# Fitting a nanobody to CutA

Charged and aromatic side chains lie close together on this face of CutA, a divalent-cation tolerance protein from Planctomycetota. A binder must cover the rings while replacing the hydrogen bonds that polar groups lose when water is displaced. Here the binder is a nanobody, with binding loops CDR1, CDR2 and CDR3.

Target sequence: MSDSPHVDTESEVVLVLSTFSDLATAETCAKHLVEHSNAACVQIDGPIRSVYQWKGDIQTDEEFRLLVKTSPESLDECVTALKQHHPYELPEIVVLHAHASAAYASWVTEQTSGRK

Starting nanobody: EVQLQASGGGLVQAGGSLRLSCAASGRTSRLNAMAWFRQAPGKEREFVTAISKRGDYTSYTDSVKGRFTISRDNAKNTVYLEMNSLKPEDTAVYYCATTEHPRLGFGRNEELYDYWGQGTQVTVSS

Backbone model:
């Protein structure tokens, strides 16, 4: 089988990045997003170290990263659900639009269409 | 400036119950997560439980799960800890804590809490 790597500008997935203070809440949010077809897949990674300034002091915390795979069509609903199921008052929500292999992008679209 | 006042401690026999309260006063509008920590004699202070600003997320250390319940009343700026099925191992000074940090929903790290109450003693006799 001849499979040349192929990424098509019309084969889009959307990645949503967020972080959580503990694994249990990250897993609860991830399961919700998948169960309600807001995301095709959510990967949880960590612990990671977060370094930032708070009240004039440098803080270092451990967090867990969510990498959410969704479709352009489902992005708004996905972000809304992520905010509703995030324990932070100011959660990181960063959106990246990406090209993907046609088969993978199609699978993401199918999983987030509500037509399973 | 925020002040926290913890109360409700006391002496109780094993198997008994207590309800702790912690009232916040001062500039309370920016307060987020609220938590309880405890320190037994000769031990380091340890996390017990926390609750998010809206009360929809809670976290508990394993040794108190199923026995302790945290809740909050935002109209009174007060957090509660209902302690049931108390054991001698629960004997400690209980401290409430809070933060204005917007990223602390369930933080177990005491360094992220900005304000601390004076503590209330809980003693569980065998």
């Amino acid at each position: 089988m001849s499979d040349s790597p192929h990424v098509d500008t019309e084969s889009e997935v959307v990645l949503v990045l967020s972080t959580f203070s503990d694994l249990a809440t990250a897993e609860t949010c991830a399961k919700h997003l998948v169960e309600h077809s807001n995301a095709a897949c959510v990967q949880i990674d960590g612990p990671i170290r977060s370094v930032y300034q708070w009240k004039g002091d440098i803080q270092t915390d451990e967090e867990f990263r969510l990498l959410v795979k969704t479709s352009p069509e489902s992005l708004d609903e996905c972000v809304t659900a992520l905010k509703q199921h995030h324990p932070y008052e100011l959660p990181e929500i960063v959106v990246l639009h990406a090209h993907a292999s046609a088969a993978y992008a199609s699978w993401v679209t199918e999983q987030t269409s509500g037509r399973k | 400036e925020v002040q926290l006042q913890a109360s409700g401690g006391g002496l109780v026999q094993a198997g008994g119950s207590l309800r702790l309260s912690c009232a916040a006063s001062g500039r309370t509008s920016r307060l987020n997560a609220m938590a309880w920590f405890r320190q037994a004699p000769g031990k380091e202070r340890e996390f017990v439980t926390a609750i998010s600003k809206r009360g929809d997320y809670t976290s508990y250390t394993d040794s108190v799960k199923g026995r302790f319940t945290i809740s909050r009343d935002n109209a009174k700026n007060t957090v509660y800890l209902e302690m049931n099925s108390l054991k001698p191992e629960d004997t400690a000074v209980y401290y409430c804590a809070t933060t204005e940090h917007p990223r602390l929903g369930f933080g177990r790290n005491e360094e992220l809490y900005d304000y601390w109450g004076q503590g209330t003693q809980v003693t569980v006799s065998s």

All structures and binding changes described here are computational predictions, with no experimental observation behind them. Numbering runs sequentially along each chain, without an antibody scheme. Mutations are always in the nanobody, and target residues are labelled as CutA's. Each trial modifies the current lead, initially the starting nanobody, and is discarded unless it becomes the new lead.

## Trial 1: Tyr57Phe, Pro102Lys

Tyr57 in CDR2 rests on CutA's His85, His86 and Pro87 and hydrogen-bonds to the Gln84 and His85 backbone. Pro102 in CDR3 touches CutA's Trp54 and pairs backbones with Glu89 and Leu90.

The variant is predicted to bind more tightly and becomes the current lead. Phe57 keeps the packing without the hydrogen bonds, while Lys102 lies against CutA's Glu89, retaining that backbone bond. Nanobody Asn32 and Lys53 gain polar contacts with this glutamate as Arg54 loses its salt bridge there. The tyrosine hydroxyl appears dispensable.

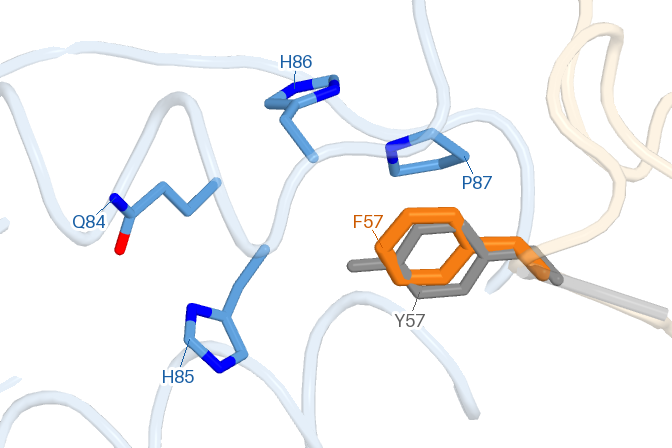
Tyr57Phe beside CutA's Gln84 to Pro87, with the old side chain gray, the new one orange and target residues blue. Only one of the repeated predictions is pictured each time, with dashes for its possible hydrogen bonds; the text counts only contacts that most of the models share.

## Trial 2: Asn32Lys, Arg108Lys

Asn32 in CDR1 hydrogen-bonds to CutA's Glu89, and Arg108 in CDR3 forms a salt bridge with its Asp22.

Predicted binding is essentially unchanged. Lys32 bridges to CutA's Glu89, but Lys53 stops doing so, and Lys108 finds no steady partner. The added charge seems merely to substitute for an existing one.

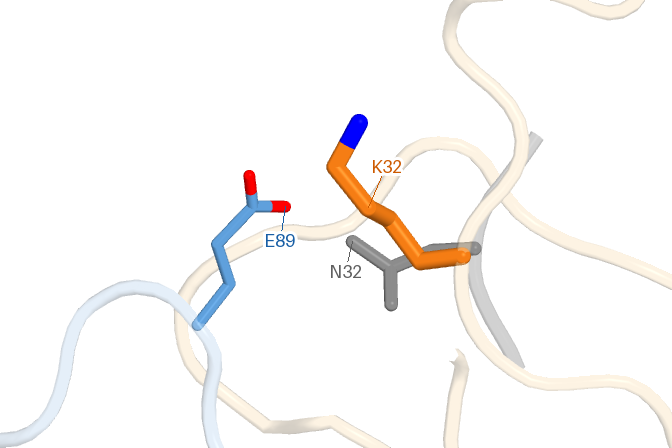
Asn32Lys beside CutA's Glu89.

## Trial 3: Phe57Ile, His101Asn, Glu111Gly, Leu112Ile

Phe57 covers CutA's His85 to Pro87, and His101 touches its Trp54 and Tyr52, hydrogen-bonding to the latter. Glu111 grazes CutA's Gln59, and Leu112 rests on Asp61.

A large predicted gain makes this the current lead. Ile57 keeps the packing, Asn101 keeps the hydrogen bond and tryptophan contact, and Gly111 and Ile112 make only glancing contact. Nanobody Ser52 now meets CutA's Pro87, and Arg54 bonds to the Gln84 backbone. Smaller side chains may let the loops settle, though no single mutation can be credited.

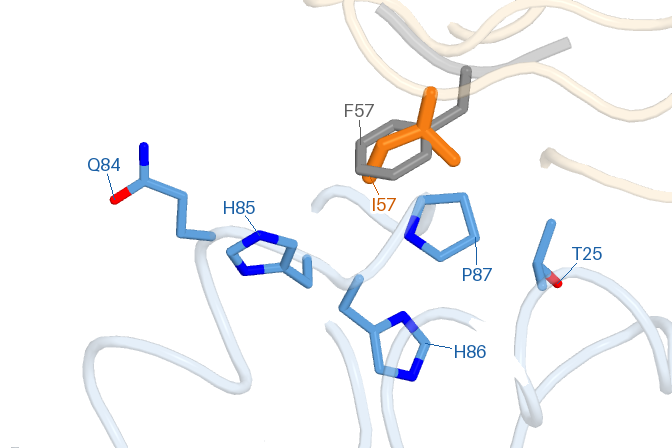
Phe57Ile beside CutA's Thr25 and Gln84 to Pro87.

## Trial 4: Lys53Gln, Phe106Val

Lys53 lies against CutA's Glu89. Phe106 in CDR3 covers CutA's Thr25, Pro87 and Tyr88, and its backbone bonds to Ser21.

By the model, binding becomes far less likely, and no reliable pose emerges. Either removing charge near the glutamate or shortening the hydrophobic side chain could be responsible.

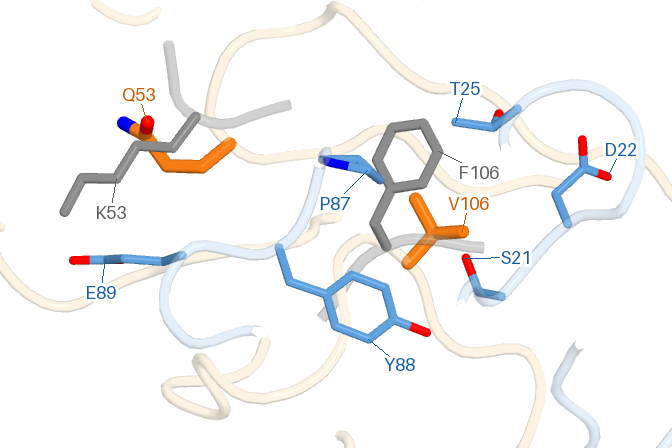
Phe106Val and Lys53Gln near CutA's Ser21, Thr25, Pro87, Tyr88 and Glu89.

## Trial 5: Glu100Gln, Phe106Ile, Arg108Lys, Asn109Tyr

Glu100 rests on CutA's Trp54 and forms a salt bridge with Lys55, while Phe106 covers the Pro87 patch. Arg108 and Asn109 skim CutA's Asp22 and Glu62, respectively.

This combination is predicted to bind more weakly. Gln100 keeps the packing but loses the salt bridge, and Ile106 no longer reaches CutA's Tyr88. These are likelier causes than Lys108 and Tyr109, which stay peripheral.

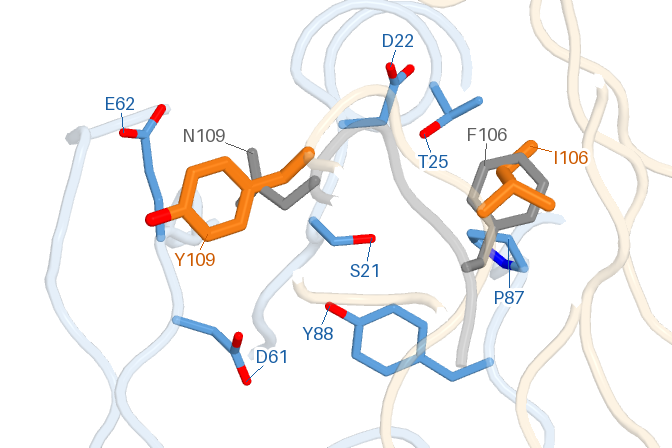
Phe106Ile and Asn109Tyr near CutA's Ser21, Thr25, Glu62, Pro87 and Tyr88.

## Trial 6: Ser52Gly, Gly107Pro

Ser52 sits against CutA's Pro87, and Gly107 brushes its Ser21.

The result is a large predicted loss. Gly52 makes no steady contact, and although Pro107 still brushes CutA's Ser21, the neighboring Phe106 loses its backbone bond there. Proline restricts backbone angles and may distort the loop.

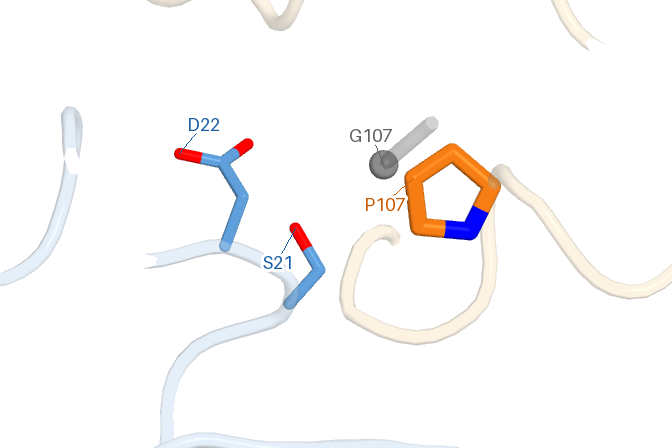
Gly107Pro beside CutA's Ser21 and Asp22.

## Trial 7: Phe106Leu, Asn109Ser

Phe106 spans CutA's Thr25, Pro87 and Tyr88, whereas Asn109 only grazes Glu62.

The model finds no appreciable change in binding. Leu106 packs only on CutA's Pro87, Ser109 stays peripheral, and Asn32 and Lys53 regain polar contacts with CutA's Glu89. An aromatic ring at 106 is apparently unnecessary.

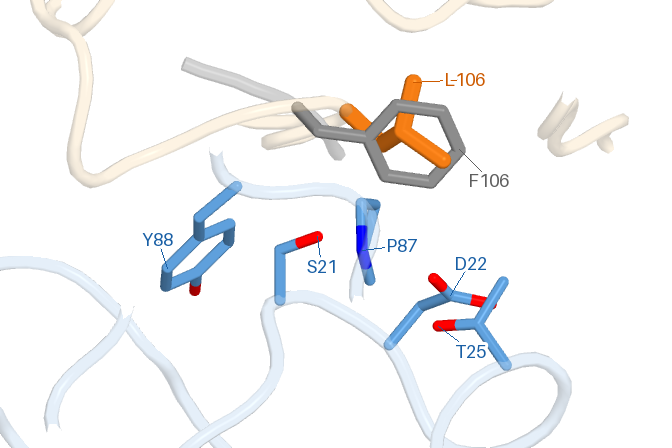
Phe106Leu beside CutA's Ser21, Thr25, Pro87 and Tyr88.

## Trial 8: Arg54Tyr, Asp56Ala

Arg54 hydrogen-bonds to the backbone of CutA's Gln84 and His86, near the end of a helix. Asp56 lightly touches that Gln84.

The pair is predicted to bind much more weakly. Tyr54 loses those bonds and only skims CutA's Glu89, while Ala56 remains marginal. Arginine's long, positive side chain can donate to several backbone carbonyls at once, which tyrosine probably cannot imitate.

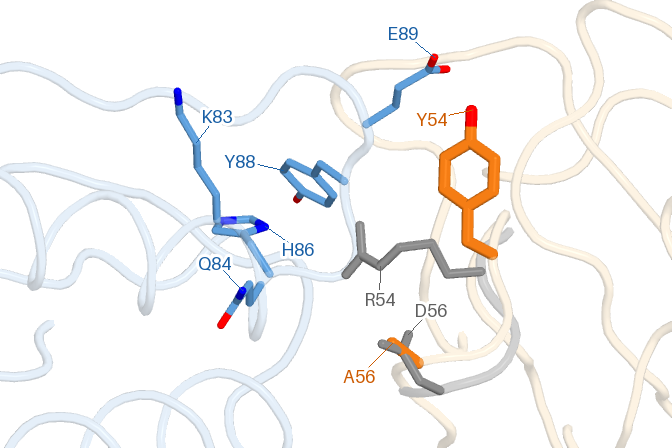
Arg54Tyr and Asp56Ala near CutA's Gln84, His86 and Glu89.

## Trial 9: Arg54Ala, Ser59Gly, Leu104Pro, Asp114Ile

Arg54 holds the target backbone, and Ser59 grazes CutA's Asp22 and Thr25. Leu104 nestles among CutA's Tyr52, Glu63 and Tyr88, while Asp114 hydrogen-bonds to its Trp54 and pairs with Lys55.

A large predicted loss follows, without a dependable pose. Several polar and hydrophobic anchors are replaced together, so their contributions cannot be separated.

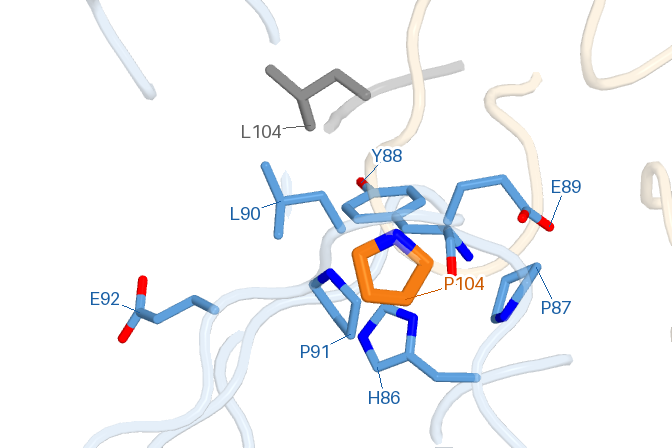
Leu104Pro near CutA's His86 to Glu92, with the variant laid onto the earlier design's pose.

## Trial 10: Lys102Gln, Phe106Ile

Lys102 lies along CutA's Glu89 and pairs backbones with Glu89 and Leu90. Phe106 covers the Pro87 patch.

The model rates binding far less likely and cannot place the nanobody with confidence. Ile106 allowed a pose in trial 5, so suspicion falls partly on losing the positive charge at 102.

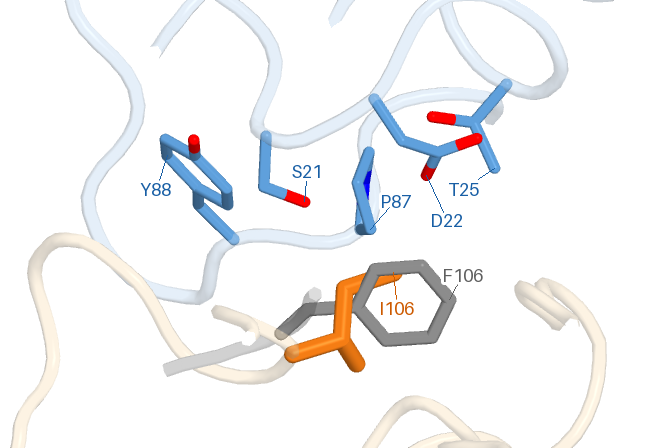
Phe106Ile beside CutA's Ser21, Thr25, Pro87 and Tyr88.

## Trial 11: Asp56His, Lys102Val, Phe106Val, Gly107His

Asp56 and Gly107 brush CutA's Gln84 and Ser21, respectively. Lys102 contacts its Glu89, and Phe106 its Pro87 patch.

Much weaker binding is predicted, and the pose is uncertain. Short, branched valines may fill neither contact well, although the histidines could also interfere.

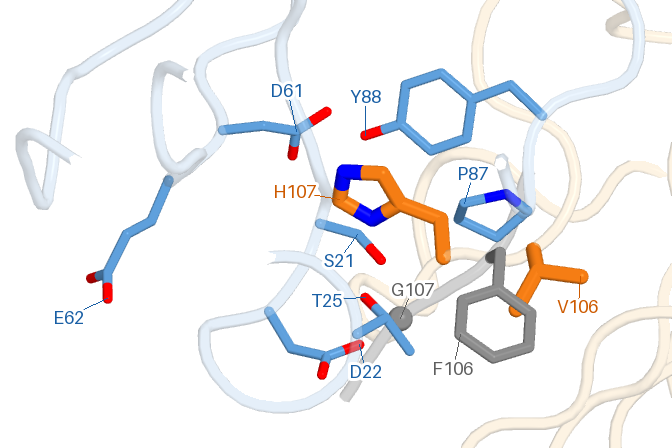
Phe106Val and Gly107His near CutA's Ser21, Thr25, Asp61, Pro87 and Tyr88.

## Trial 12: Ser52Phe, Asn109Arg

Ser52 touches CutA's Pro87, and Asn109 skims its Glu62.

These mutations bring a large predicted loss. Yet Phe52 spreads over CutA's Pro87, Tyr88 and Glu89, and Arg109 and Arg108 form salt bridges with its Asp61 and Asp22. The contacts do not explain the outcome, though crowding by the ring is possible.

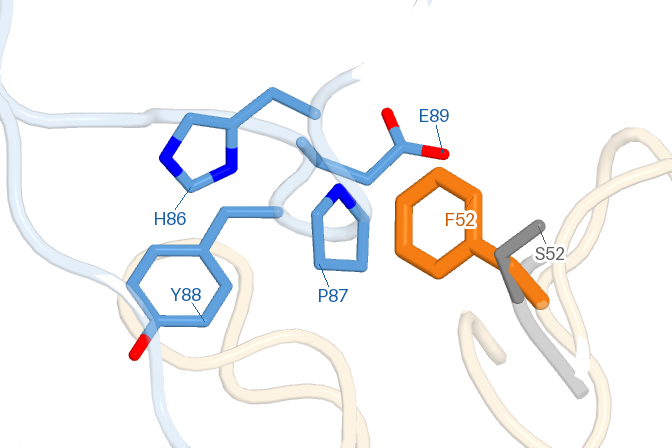
Ser52Phe beside CutA's His86 to Glu89.

## Trial 13: Arg54Lys, Thr58Gln, Ser59Gly, Asn101Ile

Arg54 bonds to CutA's backbone, while Thr58 and Ser59 lie loosely near its Thr25. Asn101 hydrogen-bonds to CutA's Tyr52 and touches Trp54.

Binding is far less likely by the model, with no convincing pose. Lysine preserves charge but lacks arginine's fan of hydrogen-bond donors, and isoleucine's side chain cannot hydrogen-bond at all. Either could matter.

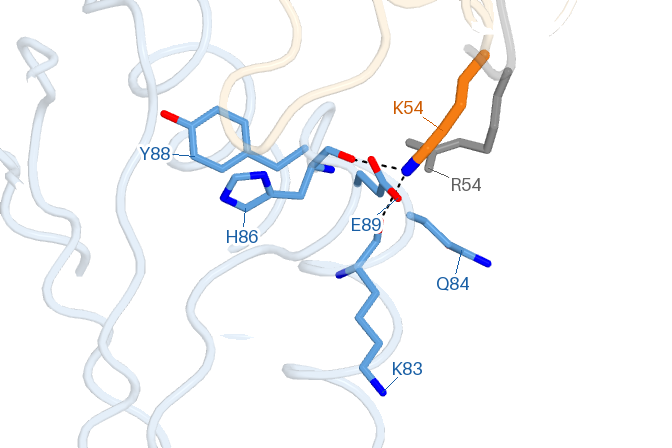
Arg54Lys near CutA's Gln84, His86 and Glu89.

## Trial 14: Arg54His, Gly105Phe

Arg54 reaches the backbone of CutA's Gln84 and His86, and Gly105 grazes its Tyr88.

The variant is predicted to bind far more weakly and has no settled pose. Histidine is probably too short to replace arginine, and a ring at 105 may crowd the loop.

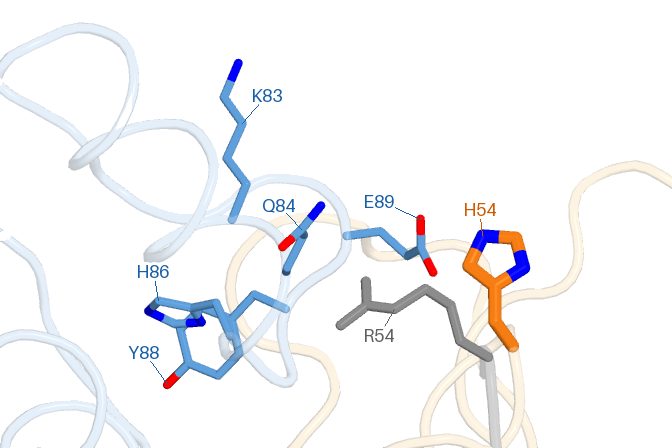
Arg54His near CutA's Gln84, His86 and Glu89.

## Trial 15: Ser52Asn, Phe106Leu

Ser52 and Phe106 both touch CutA's Pro87, with Phe106 also reaching Thr25 and Tyr88.

Tighter binding is predicted, and this becomes the current lead. Both new residues pack on CutA's Pro87, the backbones of Gly105 and Leu106 bond to its Ser21, and Asn32 and Lys53 make polar contacts with its Glu89. Leu106 brought no predicted gain alongside Ser109 in trial 7, which suggests that Asn52 helps, perhaps by fitting more snugly.

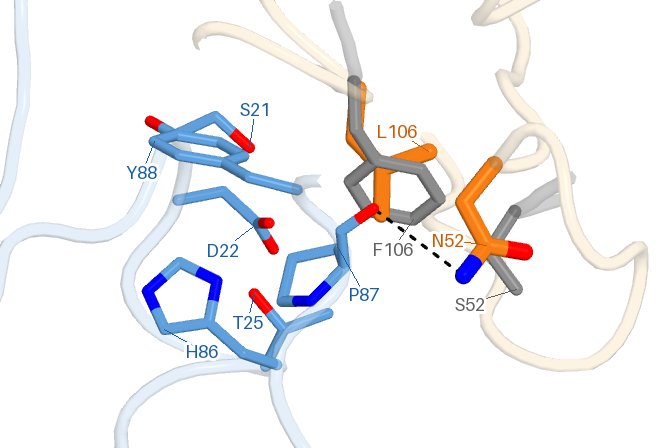
Phe106Leu and Ser52Asn near CutA's Ser21, Thr25, Pro87 and Tyr88.

## Trial 16: Arg54Tyr, Lys102Met

Arg54 bonds to CutA's Gln84 and His86 backbone, and Lys102 runs alongside its Glu89 and Leu90.

The predicted loss is large, and no trustworthy pose results. Methionine resembles lysine in length but is uncharged, so the pair removes two positive charges near an acidic residue, along with arginine's donors.

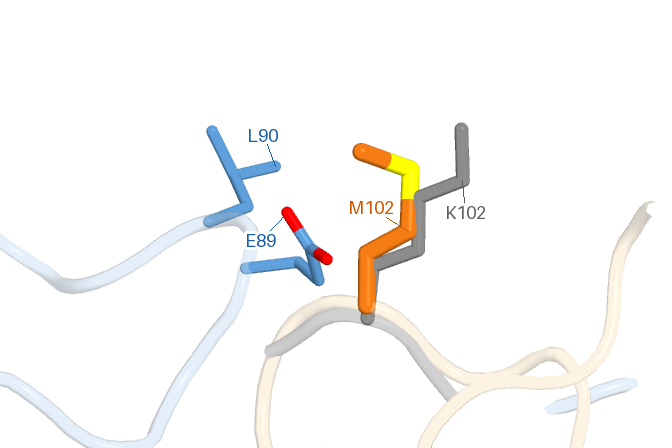
Lys102Met beside CutA's Glu89 and Leu90.

## Trial 17: Thr58Val, Glu100Ser, Leu106Gln, Ile112Met

Thr58 grazes CutA's Thr25, and Glu100 engages its Trp54 and Lys55. Leu106 and Ile112 rest on CutA's Pro87 and Asp61, respectively.

The model predicts weaker binding. Val58 and Met112 preserve their contacts, but Ser100 forfeits the salt bridge. Gln106 packs on CutA's Thr25 and Pro87 without the Ser21 backbone bond. As in trial 5, losing the acid at 100 is a plausible contributor.

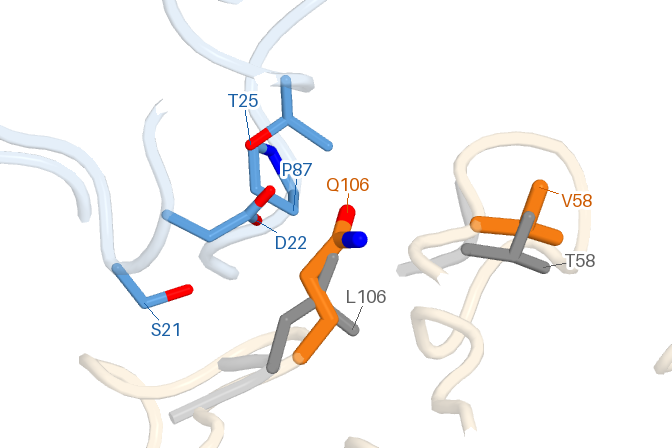
Leu106Gln and Thr58Val near CutA's Ser21, Thr25 and Pro87.

## Trial 18: Lys53Arg, Arg54Trp, Leu104Phe, Gly107Glu

Lys53 pairs with CutA's Glu89, and Arg54 with its backbone. Leu104 sits among CutA's Tyr52, Glu63 and Tyr88, and Gly107 brushes Ser21.

The outcome is a large predicted loss. Arg53 and Phe104 keep their predecessors' contacts, but nanobody Trp54 trades the backbone bonds for packing on CutA's Glu89. Glu107 approaches CutA's Asp61, probably adding charge repulsion.

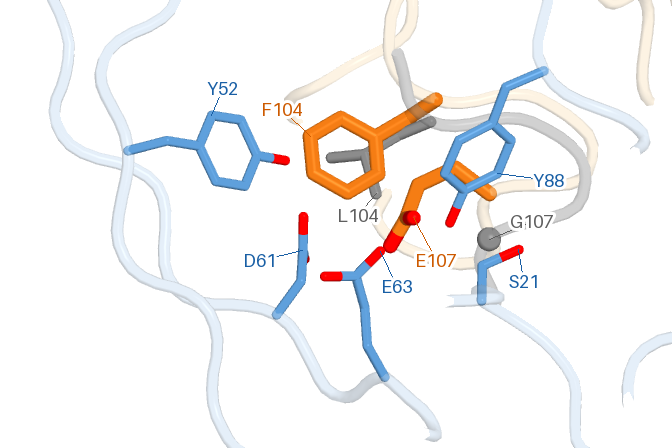
Leu104Phe and Gly107Glu near CutA's Tyr52, Asp61, Glu63 and Tyr88.

## What CutA asks of a binder

The best design is that of trial 15, carrying Ser52Asn, Tyr57Ile, His101Asn, Pro102Lys, Phe106Leu, Glu111Gly and Leu112Ile. It is predicted to bind much more tightly than the start, with moderate confidence in the interface.

Final nanobody: EVQLQASGGGLVQAGGSLRLSCAASGRTSRLNAMAWFRQAPGKEREFVTAINKRGDITSYTDSVKGRFTISRDNAKNTVYLEMNSLKPEDTAVYYCATTENKRLGLGRNEGIYDYWGQGTQVTVSS

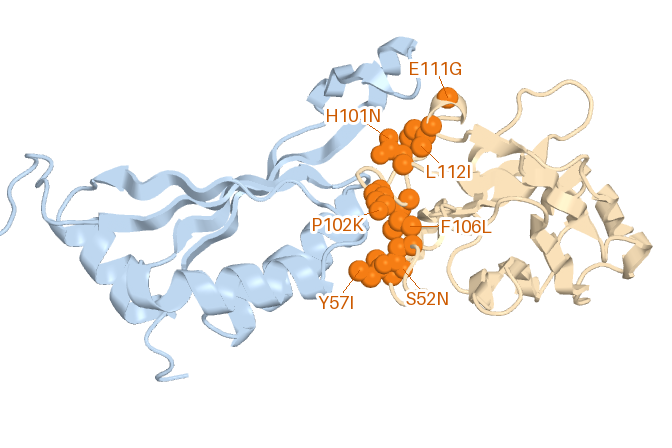
The final complex, with CutA pale blue, the nanobody pale orange and side chains that differ from the start as orange spheres.

The predictions favor arginine at 54 to hold CutA's Gln84 and His86 backbone. Every variant replacing it shows a large predicted loss, although each also carries other mutations. Around CutA's Glu89 they favor Asn32, Lys53 and Lys102, the last also pairing backbones with Glu89 and Leu90. Acids at 100 and 114 complement CutA's Lys55, with Asn101 against its Trp54.

For packing, they favor medium-sized side chains: Asn52, Ile57 and Leu106 around CutA's Pro87, and Leu104 between its Tyr52 and Tyr88. Glycines at 105 and 107 probably help the loop approach CutA's Ser21.

With the same caution about combined mutations, the predictions argue against glycine or a large ring at 52, valine or isoleucine at 106, neutralizing Glu100 or Lys102, and placing an acid beside CutA's Asp61.